User: Which surface of the target does this minibinder cover? The target is a helix-turn-helix protein from Williamsia limnetica, possibly a single domain.

Target: MRGFDREALTAARERKQWSPARLAREAQIGLSTIRSWEAGTRAPEPDNLAKVAGVLGVSMDALISPRPGGPTLADRRILVGLTQPQLGLRTGLSTTSIGALERAEIRLTEERARRIAEALQLTVAEVNDAYRAARQRADDVP

Starting binder: MNIQTNVLTKSFDPKTKTARMILLFIINGKGHILNATATLGADGEIKSEAIVYALDDPDLIRVLPEVKRIAKEEVERFLREELRKQ

Structure prediction before any mutation:
């Protein structure tokens, strides 16, 4: 996951005065996994990060750095705590189609926009804006 | 506004006859985590609880009784399913 802020995770855990082991137990995640996230050697999947954010009492956007140009579809999915397969299940789209839509490689039809909007609890306009932001992000890759 | 739910984790401890769930609720484009537990008491009654650790979002607060009810129903259903296997 791009944008994960490991230092924000450590700070949130330390504000609760929890050890990494306690965080692992409360979130039902392996201790070695928590350690790898805080060390920066692995990035979390969105659903696991959502569990951690939930037990720490912080929002997902406290643990994820914003990007210029506003959120993409991938950013919107991550902020609600869904993996691509999970969003696929909610929308009736394949994981491959979700990935391609998030990269703006295939067309966001009106029906796909409506299904994604329902799944993420956004307006269709917000989904369309997020789709267009992915095109701008692709232009900025060196 | 439809309340979208996803069960992220579920577990059952047969020694304590306790089910646990971590549920994701999506409300107005934001994900919210509830921790739900259900236990079969010695009296044969099921007790359940749903806890939210972060309660600062007005959209969540507005629907909190409904969200807690759904979470308790889900974990109680899971507990009953696991108890039938024992």
């Amino acid at each position: 996951m791009r944008g994960f802020d490991r230092e924000a995770l450590t700070a949130a855990r330390e504000r609760k005065q929890w050890s990494p082991a306690r965080l692992a137990r409360e979130a039902q995640i392996g201790l070695s996994t928590i350690r790898s996230w805080e060390a920066g050697t692995r990035a979390p999947e969105p659903d696991n990060l959502a569990k951690v954010a939930g037990v720490l009492g912080v929002s997902m956007d406290a643990l994820i750095s914003p990007r210029p140009g506003g959120p993409t579809l991938a950013d919107r999915r991550i902020l609600v705590g869904l993996t691509q397969p999970q969003l696929g299940l909610r929308t009736g789209l394949s994981t491959t189609s979700i990935g391609a839509l998030e990269r703006a490689e295939i067309r966001l039809t009106e029906e796909r926009a409506r299904r994604i909007a329902e799944a993420l609890q956004l307006t269709v306009a917000e989904v369309n804006d997020a789709y267009r932001a992915a095109r701008q992000r692709a232009d900025d890759v060196p | 506004m439809n309340i979208q739910t996803n069960v992220l984790t579920k577990s059952f401890d047969p020694k304590t006859k306790t089910a646990r769930m971590i549920l994701l609720f999506i409300i107005n484009g934001k994900g919210h985590i509830l921790n739900a537990t259900a236990t079969l008491g010695a009296d044969g009654e099921i007790k359940s609880e749903a806890i939210v650790y972060a309660l600062d979002d007005p959209d969540l607060i507005r629907v909190l009784p409904e969200v807690k009810r759904i979470a308790k129903e889900e974990v109680e259903r899971f507990l009953r399913e696991e108890l039938r296997k024992q």

Advisor: Three binder strands and nearby loops cover a mostly helical surface, running from target Ala27, Gln28 and Lys51 across Val80, Gly81 and Leu82 to Arg90, Leu120 and Gln121. All structures and binding outcomes here are computed, not measured.

User: Binder Leu8 rests on target Lys51, and binder Ile26 on target Val80, Leu82, Leu120 and Gln121. Does p.Leu8Phe+p.Ile26Met weaken binding?

Advisor: Yes, predicted binding falls sharply, with no reliable pose. Either larger side chain might fit poorly.

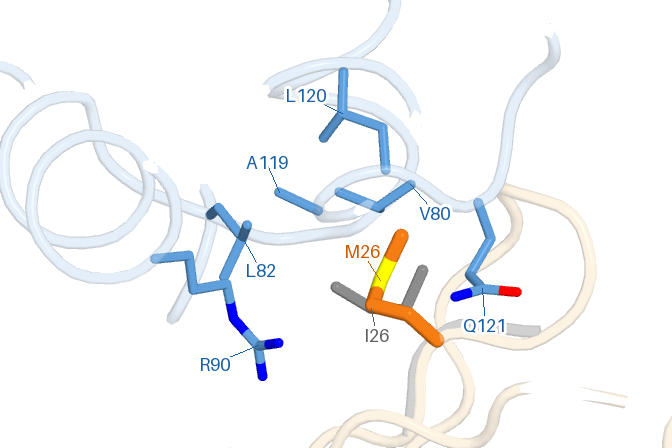
p.Ile26Met on the earlier pose near target Val80, Leu82 and Leu120, with the old side chain gray, the new orange and target residues blue. The close-ups each come from a single predicted structure, whose polar contacts are dashed; some don't hold up in repeat predictions, and the text doesn't count them.

User: I'm tempted to drop p.Ile26Leu, at that same second-strand position. Would I miss a better binder?

Advisor: No, predicted binding declines steeply and no convincing complex forms. Leucine is equally hydrophobic, so isoleucine's branching beside the backbone, which suits strands, probably matters.

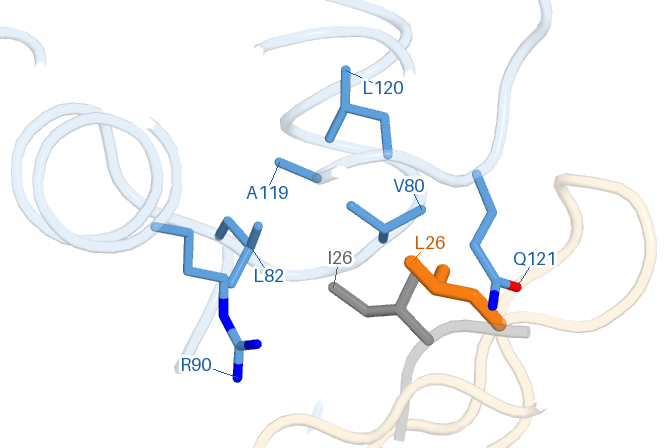
p.Ile26Leu beside target Val80, Leu82 and Leu120.

User: First-strand Thr9 touches target Gln28 and hydrogen-bonds to Lys51. Is binding preserved, improved or reduced following p.Thr9Asp?

Advisor: Preserved, in the prediction. Aspartate only grazes both, so threonine's contacts seem dispensable.

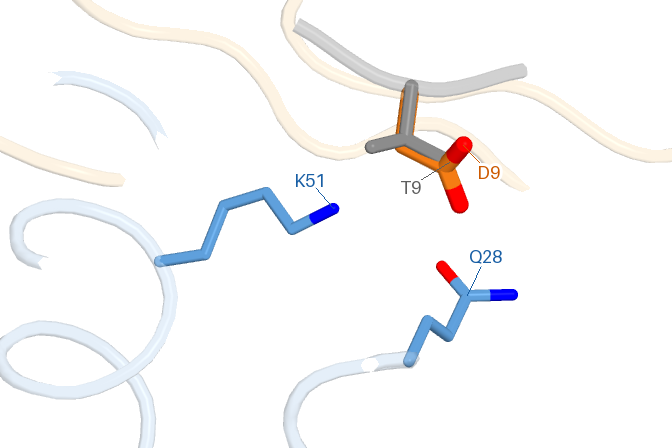
p.Thr9Asp beside target Gln28 and Lys51.

User: On that strand, Gln4 hydrogen-bonds to target Arg90 and touches Gln121, while Asn6 skims Leu82, Gln86 and Arg90. Does p.Gln4Asn+p.Asn6Tyr weaken binding?

Advisor: No, it strengthens predicted binding and becomes the current lead. Asn4 keeps Gln121 and hydrogen-bonds to the backbone of target Glu118 and Ala119. Tyr6 lies against Leu82 and Arg90, whose long side chains suit an aromatic ring. Either replacement could be responsible.

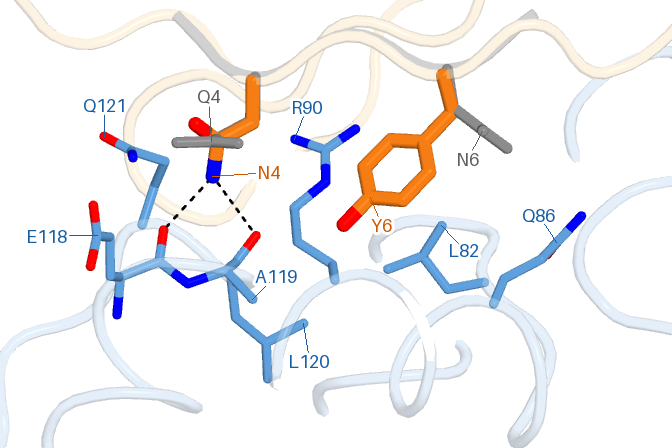
p.Gln4Asn+p.Asn6Tyr among target Leu82, Arg90, Glu118 and Ala119.

User: Second-strand Leu24 covers target Gly81 and Leu82. Would skipping p.Leu24Glu cost me a better binder?

Advisor: No, it is predicted to bind far worse than the current lead, without a dependable pose. Burying a charge against this nonpolar patch is probably costly.

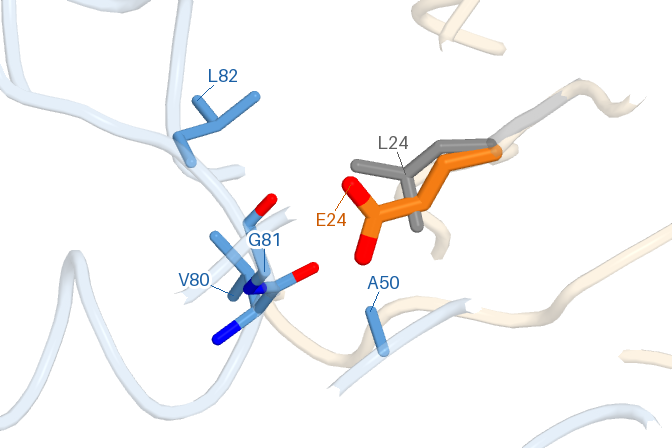
p.Leu24Glu on the earlier pose near target Gly81 and Leu82.

User: How does binding fare with the shorter p.Leu24Asp?

Advisor: It is greatly reduced in the prediction, again with no settled pose. Shortening the acid apparently leaves the same mismatch.

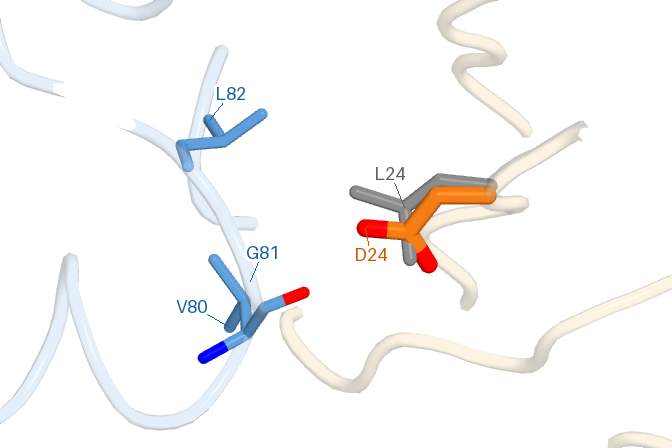
p.Leu24Asp on the earlier pose near target Val80, Gly81 and Leu82.

User: Does p.Leu24Asp+p.Ile26Tyr, changing both residues around target Leu82, weaken binding?

Advisor: Yes, drastically, in the prediction, and the pose is uncertain. Asp24 does that alone, so this says little about tyrosine.

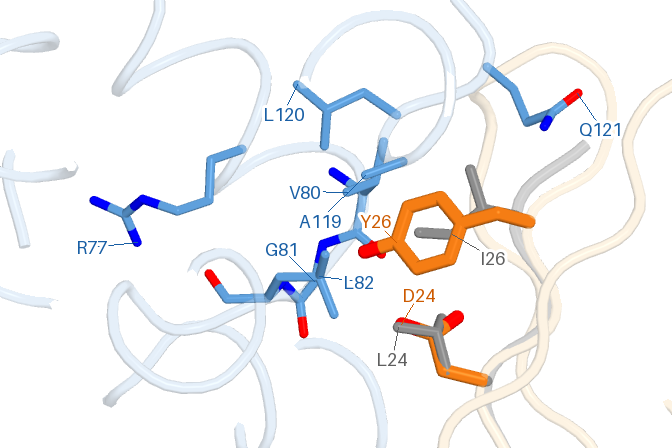
p.Leu24Asp+p.Ile26Tyr on the earlier pose near target Gly81, Leu82 and Leu120.

User: Second-strand Ile22 contacts target Ala27, Gln28 and Lys51. Would dropping p.Ile22Glu+p.Leu24Val mean missing a better binder?

Advisor: No, predicted binding collapses, leaving no trustworthy pose. Glutamate loses hydrophobic surface and valine loses reach, but their effects cannot be separated.

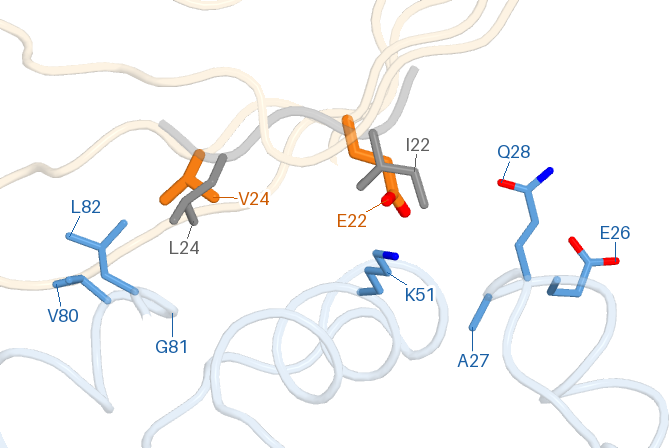
p.Ile22Glu+p.Leu24Val near target Ala27, Lys51 and Gly81.

User: Asn2, in the binder's opening loop, now just brushes target Gln121. Is binding preserved, improved or reduced following p.Asn2Lys?

Advisor: Improved, as modelled, and this mutant becomes the current lead. Lys2 forms a salt bridge with target Glu118, plausibly because it has the length and charge that asparagine lacks.

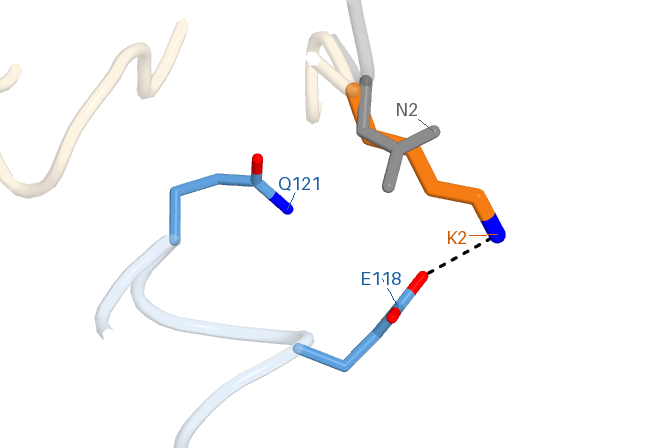
p.Asn2Lys beside target Glu118 and Gln121.

User: Third-strand Ile33 sits on target Ala50, Lys51 and Gly54. Does p.Ile33Thr weaken binding?

Advisor: No, predicted binding strengthens, so it joins the current lead. Thr33 keeps only Ala50, while binder Asn35 gains a hydrogen bond to the target Glu26 backbone. A smaller branched residue may let the strand settle better.

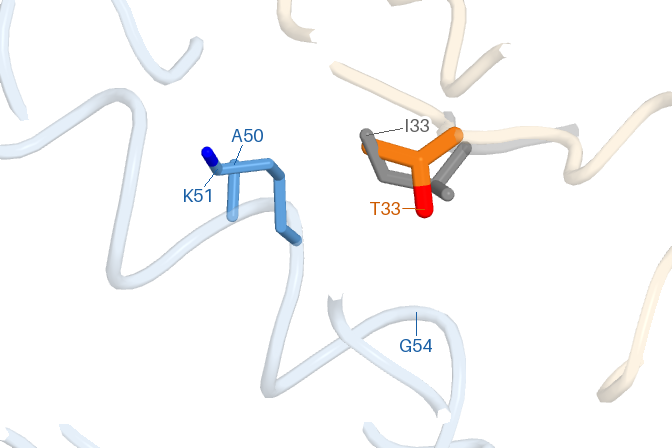
p.Ile33Thr beside target Ala50, Lys51 and Gly54.

User: Second-strand Arg20 skims target Arg25, Glu26 and Gln28, and Ile26 still sits against Val80, Leu82, Leu120 and Gln121. Would omitting p.Arg20Lys+p.Ile26Thr lose a better binder?

Advisor: No, predicted binding declines. Lys20 only grazes Gln28, Thr26 loses Leu82, and binder Tyr6 leaves Leu82 and Arg90. Threonine's branching may preserve the pose while offering too little nonpolar surface, though Lys20 could contribute.

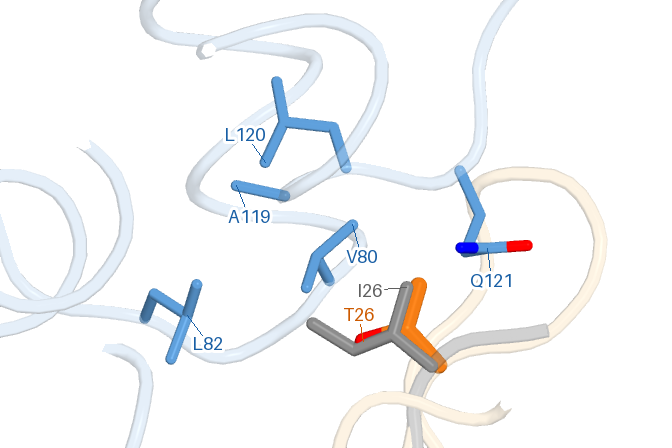
p.Ile26Thr beside target Val80, Leu82 and Leu120.

User: Binder loop residue Leu55 has no consistent target contact. What happens to binding following p.Leu55Ser?

Advisor: It is predicted to be preserved. Serine hardly reaches target Gly57, and gains and losses elsewhere seem to balance. The current lead stays.

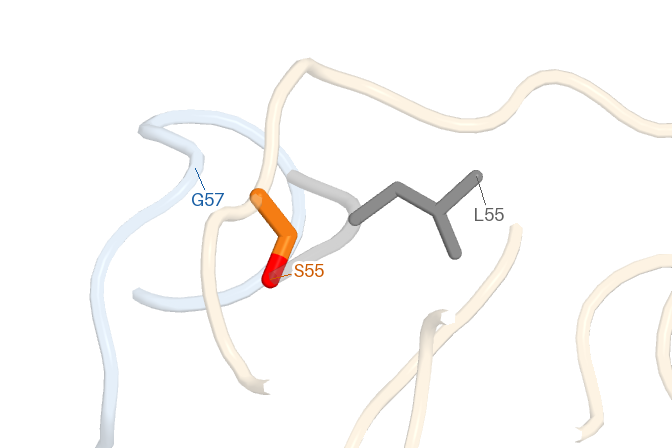
p.Leu55Ser near target Gly57.

User: First-strand Leu8 now rests on target Asp47 and Lys51. Does p.Leu8Asn weaken binding?

Advisor: No, predicted binding looks unaffected, and Leu8 stays. Asparagine keeps Lys51 and hydrogen-bonds to the Asp47 backbone, suggesting this charged patch accepts polar partners too.

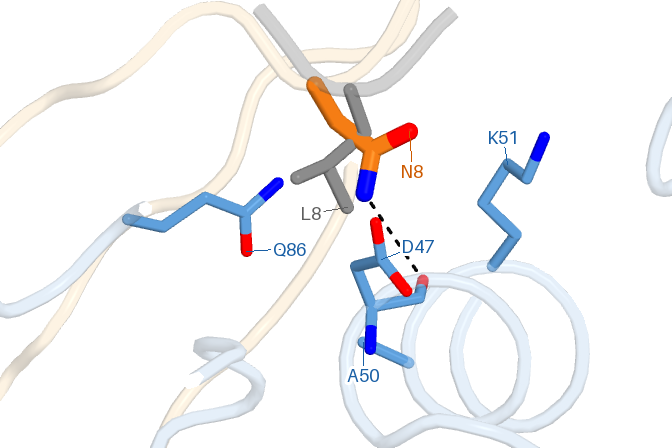
p.Leu8Asn beside target Asp47 and Lys51.

User: Third-strand Lys30 only brushes target Val80. Would I miss a better binder by dropping p.Lys30Leu?

Advisor: No, predicted binding falls steeply, with no credible pose. That faint contact doesn't explain the loss.

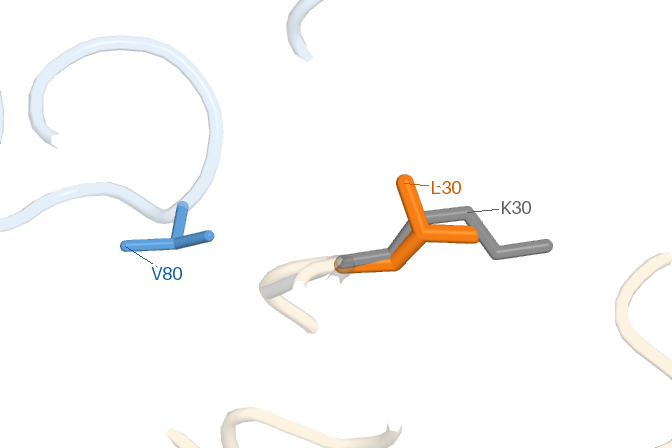
p.Lys30Leu on the earlier pose near target Val80.

User: With Arg20 skimming the target and Ile22 on Ala27, Gln28 and Lys51, is binding preserved, improved or reduced following p.Arg20Gln+p.Ile22Ser?

Advisor: Reduced, in the prediction. Gln20 grazes Gln28, Ser22 retains only Lys51, and binder Thr9 and Ser11 lose their hydrogen bonds to the target. Serine may be too small, but neither replacement is tested alone.

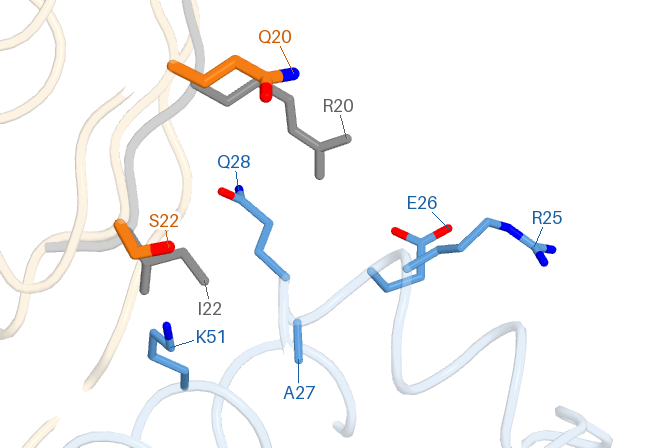
p.Arg20Gln+p.Ile22Ser near target Glu26, Ala27, Gln28 and Lys51.

User: Third-strand Gly31 lies just within reach of target Leu79 and Val80. Does p.Gly31Met weaken binding?

Advisor: Yes, severely, as modelled. Methionine reaches target Asp47 and Lys51, but binder Tyr6, Leu24 and Thr33 lose Leu82, Gly81 and Ala50, respectively. The added bulk probably displaces the binder.

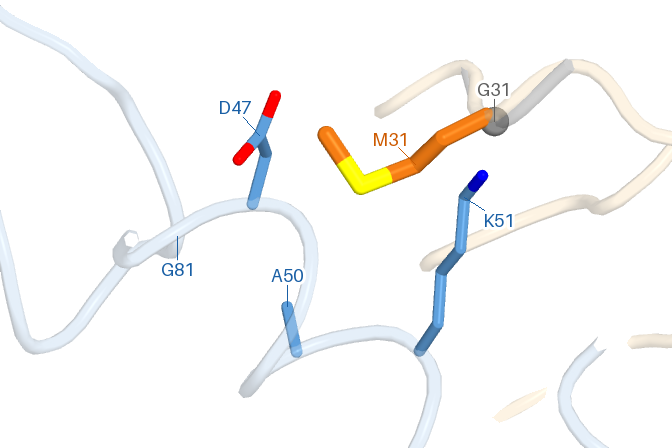
p.Gly31Met near target Asp47 and Lys51, with the old binder laid onto the new pose.

User: I'm tempted to drop p.Gly31Leu at that position. Would that mean missing a better binder?

Advisor: No, predicted binding is far weaker and no clear pose emerges. This too suggests little room for a side chain.

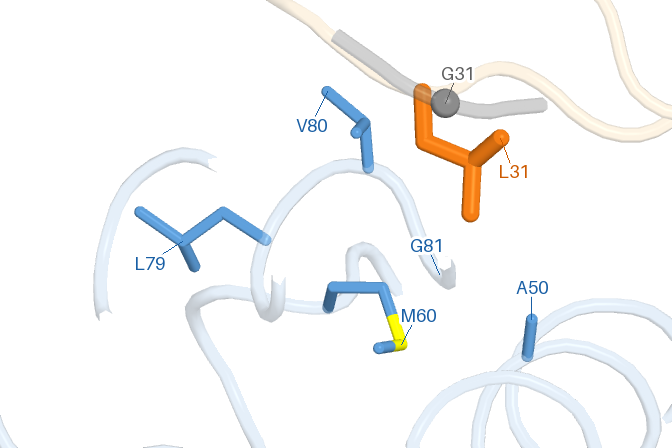
p.Gly31Leu near target Ala50, Leu79 and Val80.

User: Third-strand Asn35 hydrogen-bonds to the target Glu26 backbone. Is binding preserved, improved or reduced following p.Asn35Ile?

Advisor: Preserved, in the prediction, so Asn35 stays. Isoleucine leans on target Val55 and binder Arg20 takes over the Glu26 bond, which may compensate.

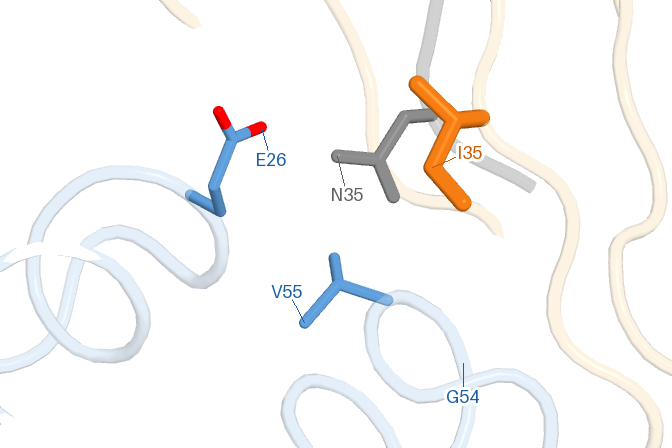
p.Asn35Ile beside target Glu26, Gly54 and Val55.

User: Which design comes out best?

Advisor: The one carrying p.Asn2Lys+p.Gln4Asn+p.Asn6Tyr+p.Ile33Thr, which has a confidently modelled interface and far better predicted binding than the start.

Its sequence: MKINTYVLTKSFDPKTKTARMILLFIINGKGHTLNATATLGADGEIKSEAIVYALDDPDLIRVLPEVKRIAKEEVERFLREELRKQ

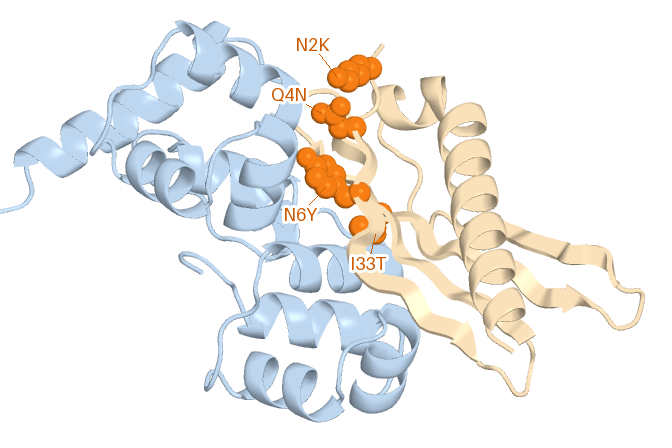
The final complex, with the target pale blue, the binder pale orange and side chains that differ from the start as orange spheres.

User: What does this target want from a binder?

Advisor: The predictions favor a hydrophobic second strand: Ile26 against target Val80, Leu82 and Leu120, Leu24 over Gly81 and Leu82, and probably Ile22 on Ala27, Gln28 and Lys51. Around it, they favor Lys2 pairing with target Glu118, a small Thr33 on Ala50, and Asn4 together with Tyr6, one bonding to the target backbone and the other covering Leu82 and Arg90.

Binder positions 8, 9, 35 and 55 tolerate the replacements tried. The predictions argue against acids at 24, bulk in place of Gly31, and leucine in place of either Ile26 or Lys30.